# Designing a minibinder for an Escallonia pectinesterase inhibitor domain

A tryptophan lies amid a helical patch on the target, a pectinesterase inhibitor domain-containing protein from Escallonia. Around its broad ring are serines, threonines, a second tryptophan and side chains of both charges.

Target sequence: MYVVGTATSAVPTTFIEGSCKVTRFPAVCVQSLSAQATAIGRDPQKLAQTSLFVSLARAKSTKLFMLQLAKLRGLRANEHAALKDCLDNMDDGVDRLRQSVREFEELVKAQGEDILWHKSNIATWVSSAMDSEETCKDGLNQPALDGKMKNSITTRIEDATKVTSNALAFLNTL

Starting minibinder, 78 residues: MVLSFLSSSQKEELLKIIERYEGQGLAGVFEAYKEFMKKETDKDVRKEVRKFFRRYLKMTPRMRPKAVVEAIKRILKQ

All structures and binding effects here are model predictions, not experimental findings.

At the start, the binder's Leu26 and Pro61 rest against that tryptophan, Trp125. From the binder's second helix, Phe30 covers target Thr124, Ser127, Ser128 and Asp131, and Tyr33 hydrogen-bonds to Asp131. In each round, a script makes changes to the best design so far, the incumbent.

Round 1. What does p.Leu26Arg do in the binder's second helix? Result: it comes out ahead in the prediction and is carried forward. Like leucine, arginine lies against target Thr124 and Trp125, but it adds a hydrogen bond to Asn121. Its hydrocarbon stem probably does leucine's job while its polar tip finds an extra partner. Elsewhere, binder Arg62 and Arg64 gain salt bridges to target Glu103 and Asp114, and backbone hydrogen bonds rearrange.

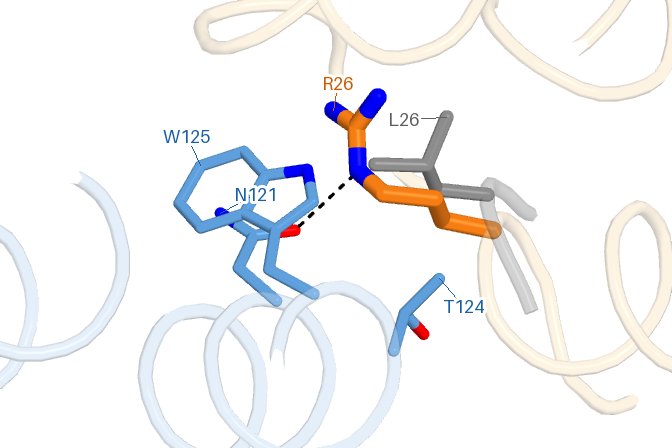
The p.Leu26Arg change, with the old side chain gray, the new one orange, and target Asn121, Thr124 and Trp125 blue. Dashes in these pictures mark polar contacts in a single prediction; only those that persist from model to model count as bonds in the text.

Round 2. How do p.Arg54Asn, p.Pro61Glu and p.Ala71Ile fare together? Result: they are expected to enhance affinity, and all three join Arg26 in the incumbent. In the binder's loop, Glu61 keeps proline's contact with target Trp125, adding a hydrogen bond to Gln99 and a salt bridge to Arg102. In the third helix, Asn54 trades arginine's salt bridge to target Asp92 and hydrogen bonds to Asn89 and Ser132 for a hydrogen bond to Arg96. Binder position 71 has no lasting target contact either way. The new charge pair plausibly helps, but this round cannot divide the credit.

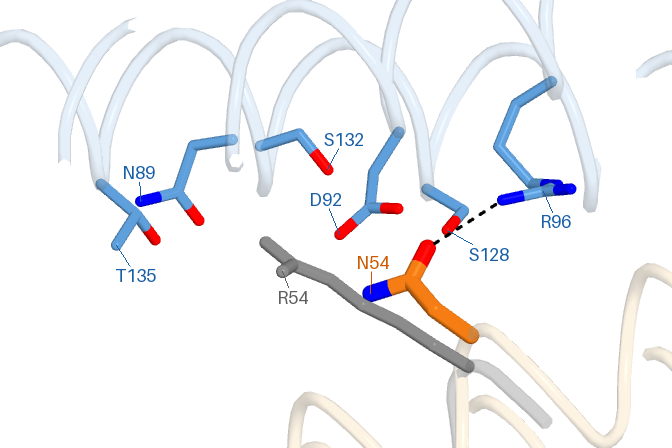
The p.Arg54Asn change near target Asn89, Asp92, Arg96 and Ser132.

Round 3. What follows from p.Met37Lys in the second helix? Result: a large predicted loss, so the incumbent stays. Methionine had no stable target contact, whereas lysine forms a salt bridge with target Asp131. However, binder Arg50 gives up its hydrogen bond to target Thr135 and engages Asn89 and Asp92. Binder Lys58 and Arg26 also lose their respective contacts with target Asp95 and Trp117. A second positive charge near Asp131, already paired with Arg50, may unsettle the wider network.

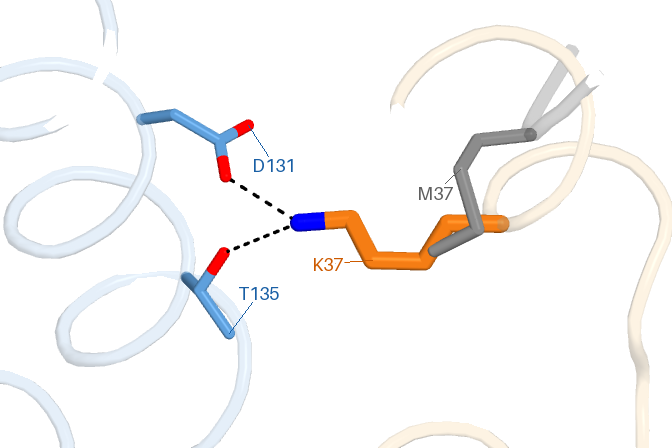
The p.Met37Lys change beside target Asp131 and Thr135.

Round 4. What about p.Ala27Leu, p.Glu61Asp and p.Arg64His? Result: the variant is far inferior by the score and is dropped. Asp61 still pairs with target Arg102, but loses Gln99 and Trp125 and sits near the similarly charged Glu103. Binder Leu27 engages target Thr124 more fully than alanine did, while His64 loses arginine's faint contact with target Trp117. Aspartate may be too short to replace glutamate, though the other changes could contribute.

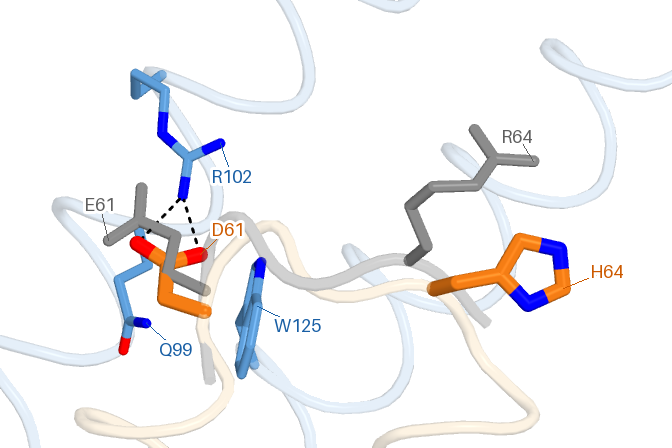
The p.Glu61Asp and p.Arg64His changes with target Gln99, Arg102 and Trp125.

Round 5. How does p.Lys38Ala in the second helix compare? Result: about level in the prediction, and the incumbent keeps its lysine. Neither side chain holds a steady contact with the target, which probably explains the tie.

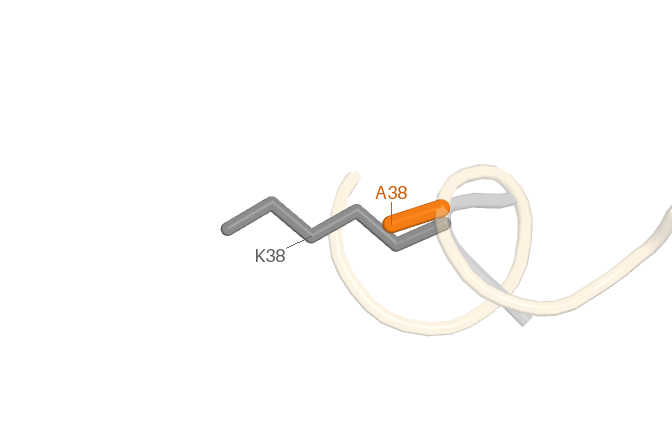
The p.Lys38Ala change, with no target residue near enough to draw.

Round 6. What happens with p.Ala27Pro? Result: it comes out far behind in the prediction, so alanine stays. Alanine grazed target Ser120 and Thr124. Proline settles against Ser120, but binder Arg26 loses target Trp117, and binder Lys58 loses its salt bridge to Asp95. Proline's rigid ring and missing backbone hydrogen may distort the second helix right beside Arg26.

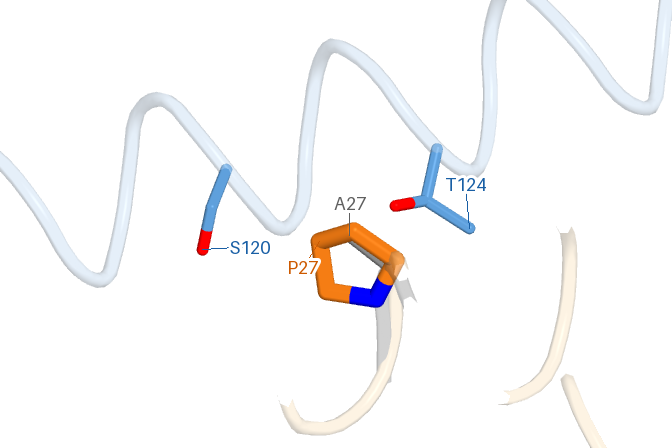
The p.Ala27Pro change next to target Ser120 and Thr124.

Round 7. Where do p.Gln24Lys, p.Lys47Ile and p.Glu61Ile lead? Result: they are expected to reduce affinity sharply and are discarded. The variant cannot be placed reliably on the target, so only the old contacts offer clues. Binder Gln24 had no regular partner, and Lys47 only brushed target Asp85. That makes position 61 the likeliest cause, since isoleucine cannot reproduce glutamate's polar bonds to target Gln99 and Arg102.

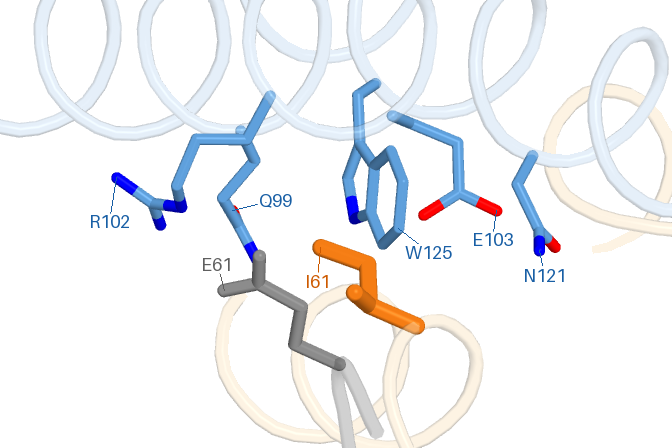
The p.Glu61Ile change, overlaid on the incumbent's pose, with target Gln99, Arg102 and Trp125.

Round 8. What comes of p.Lys58Ala, p.Glu61Arg and p.Pro65Ser? Result: a heavy predicted loss, and none is kept. The binding geometry is uncertain. Alanine cannot keep lysine's salt bridge to target Asp95, and arginine would bring a positive charge toward target Arg102. Serine replaces a proline that leaned on target Trp117. Any of these could hurt.

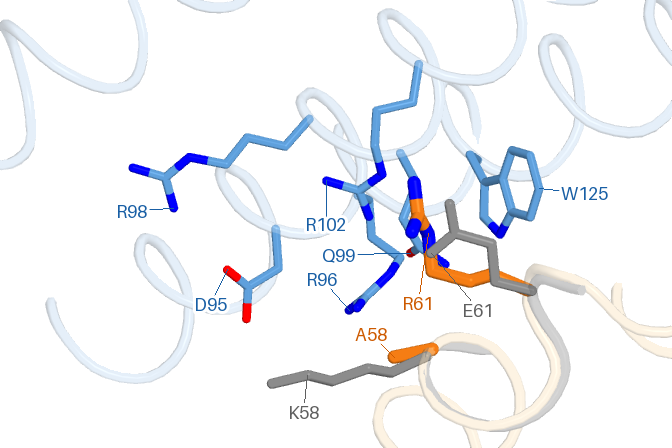
The p.Glu61Arg and p.Lys58Ala changes, overlaid on the incumbent's pose, with target Asp95, Gln99 and Arg102.

Round 9. How does the design respond to p.Arg26Tyr, p.Arg50Leu and p.Leu57Phe? Result: it falls far behind the incumbent in the prediction and is set aside. No dependable arrangement of the complex emerges. Leucine cannot supply Arg50's salt bridge to target Asp131 or its hydrogen bond to Thr135. The new aromatic rings might also crowd target Trp125, but the effects cannot be separated.

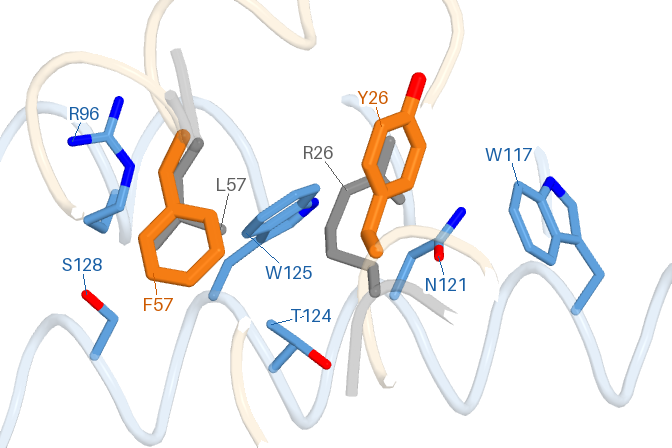
The p.Leu57Phe and p.Arg26Tyr changes around target Arg96, Asn121 and Trp125.

Round 10. What is the effect of p.Met59Lys in the third helix? Result: predicted affinity is essentially unchanged, and methionine remains. Neither residue engages the target consistently, so the added charge apparently has little to act on.

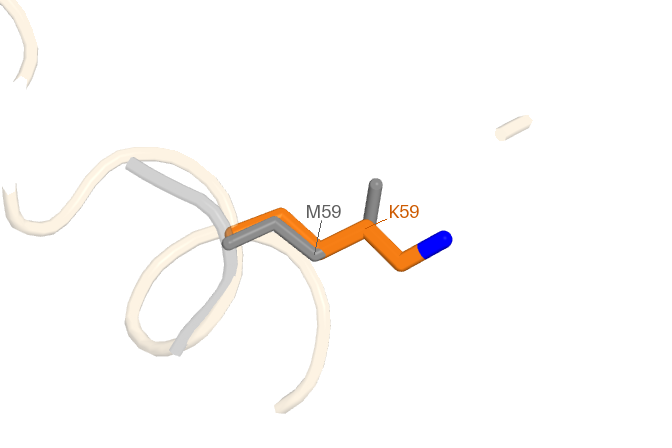
The p.Met59Lys change, with no target residue within drawing distance.

Round 11. How does p.Glu61Gly fare? Result: it is markedly inferior by the score, so glutamate is retained. Glycine only skims target Gln99 and Trp125, without the Gln99 hydrogen bond or the Arg102 salt bridge. Binder Lys58 also loses its bridge to target Asp95. This single change supports a role for Glu61 itself, probably through its reach and charge, although glycine may also loosen the loop.

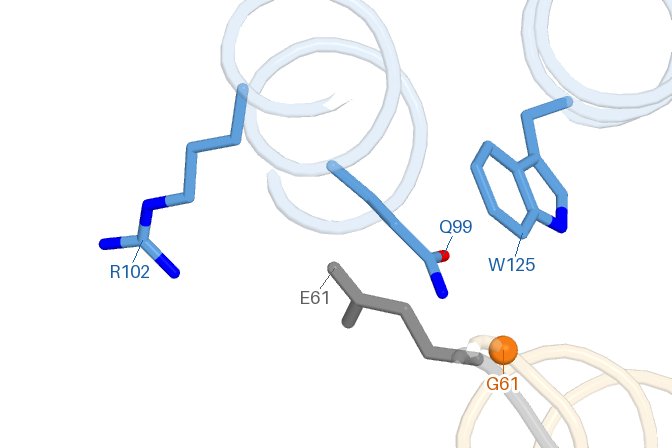
The p.Glu61Gly change with target Gln99, Arg102 and Trp125.

Round 12. What does p.Ala67Glu do in the fourth helix? Result: it roughly ties by the score and is not adopted. Neither side chain has a persistent target partner. Binder Arg50 loses its hydrogen bond to target Thr135, suggesting that this bond alone does not explain round 3.

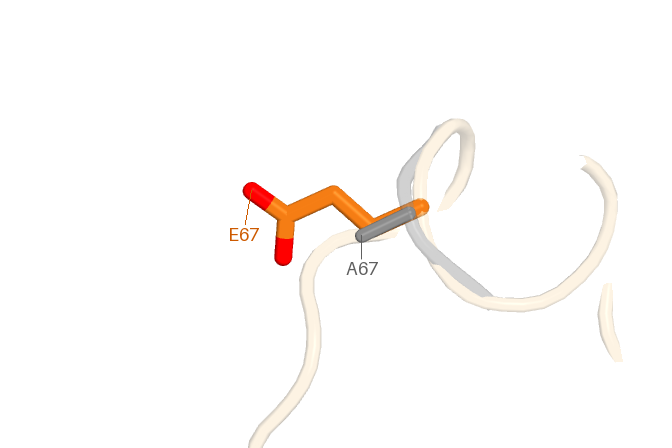
The p.Ala67Glu change, with no target residue close enough to show.

Round 13. What happens with p.Ala27Thr, p.Phe30Glu and p.Glu61His? Result: the trio is expected to reduce affinity greatly, and the incumbent stands. The model finds no convincing placement. Glutamate puts a charge where phenylalanine covered target Thr124, Ser127 and Ser128, and burying it could be costly. Histidine lacks the negative charge that suited target Arg102. Neither explanation is isolated here, nor is the effect of binder Thr27.

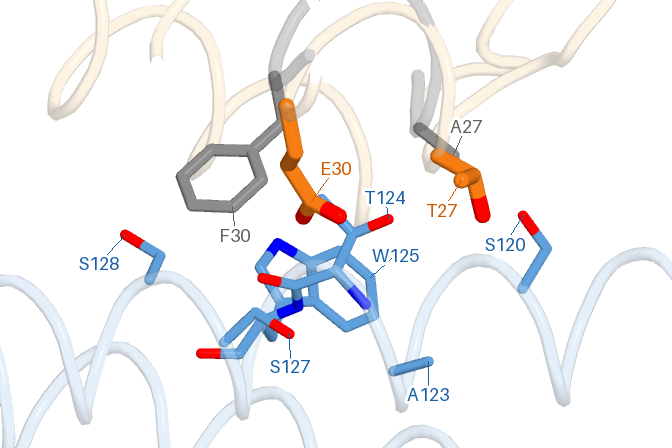
The p.Phe30Glu and p.Ala27Thr changes, overlaid on the incumbent's pose, with target Ser120, Thr124, Ser127 and Ser128.

Round 14. How do p.Leu57Phe, p.Met63Ile and p.Pro65Thr compare? Result: a steep predicted loss, so they are left out. How this variant docks is unclear. In the incumbent, Leu57 nestles against target Arg96 and Trp125, while Pro65 and, faintly, Met63 meet target Trp117. Phenylalanine may be too bulky, consistent with round 9, but both rounds include other changes.

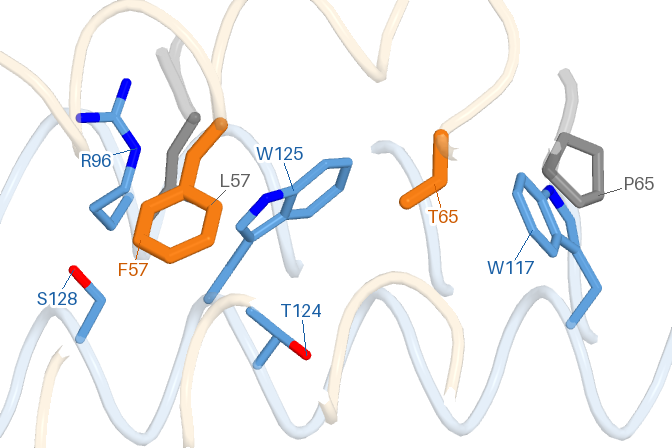
The p.Leu57Phe and p.Pro65Thr changes with target Arg96, Trp117 and Trp125.

Round 15. What follows from p.Arg26Leu, which restores the starting residue? Result: it comes out far behind in the prediction, and arginine stays. Leucine touches target Asn121, Thr124 and Trp125, but loses the Asn121 hydrogen bond and the Trp117 contact. Binder Glu61 also slips off Trp125. As in round 1, arginine's length and polar tip appear to matter.

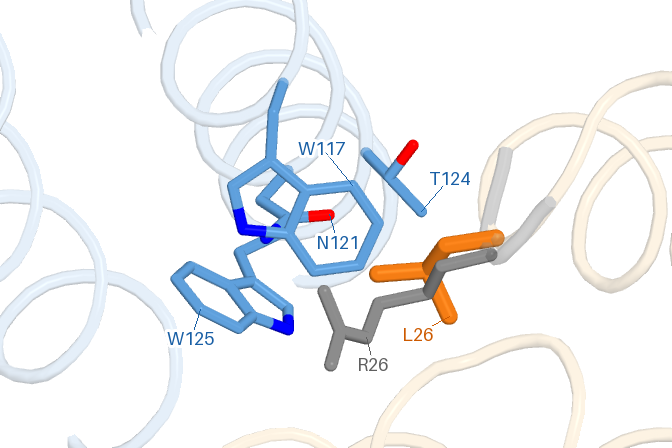
The p.Arg26Leu change among target Trp117, Asn121, Thr124 and Trp125.

The best design overall comes from round 2. It carries p.Leu26Arg, p.Arg54Asn, p.Pro61Glu and p.Ala71Ile, ranks ahead of the start, and has a confidently predicted interface.

Final sequence: MVLSFLSSSQKEELLKIIERYEGQGRAGVFEAYKEFMKKETDKDVRKEVRKFFNRYLKMTERMRPKAVVEIIKRILKQ

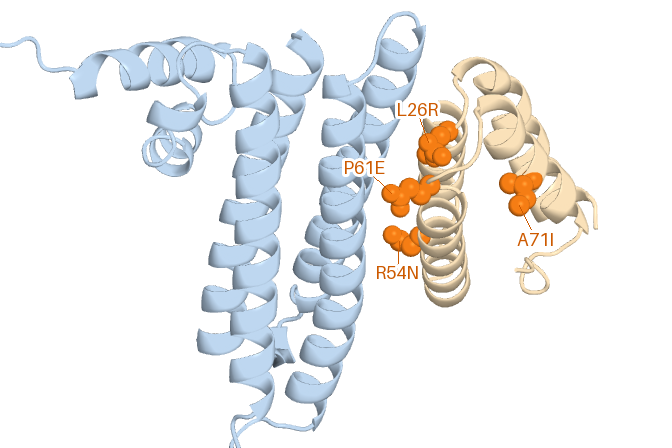
The final complex, with the target pale blue, the binder pale orange, and side chains that differ from the start as orange spheres.

For this target, the predictions favor long side chains that lie against Trp125 while reaching polar partners beyond it. The clearest cases are binder Arg26, which bonds to target Asn121, and binder Glu61, which meets target Gln99 and Arg102.

With less direct evidence, they favor nonpolar cover from the binder: aromatic Phe30 over target Thr124 and nearby serines, medium-sized Leu57 against Arg96 and Trp125, and Pro65 against Trp117. Binder Tyr33 and Arg50 supply a hydrogen bond and a positive charge to target Asp131, while binder Lys58 pairs with target Asp95 and binder Asn54 bonds to target Arg96.

The changes tried at binder positions 38, 59 and 67 make little predicted difference. The predictions argue against proline at 27, lysine at 37, and giving up either the arginine at 26 or the reach and negative charge of glutamate at 61.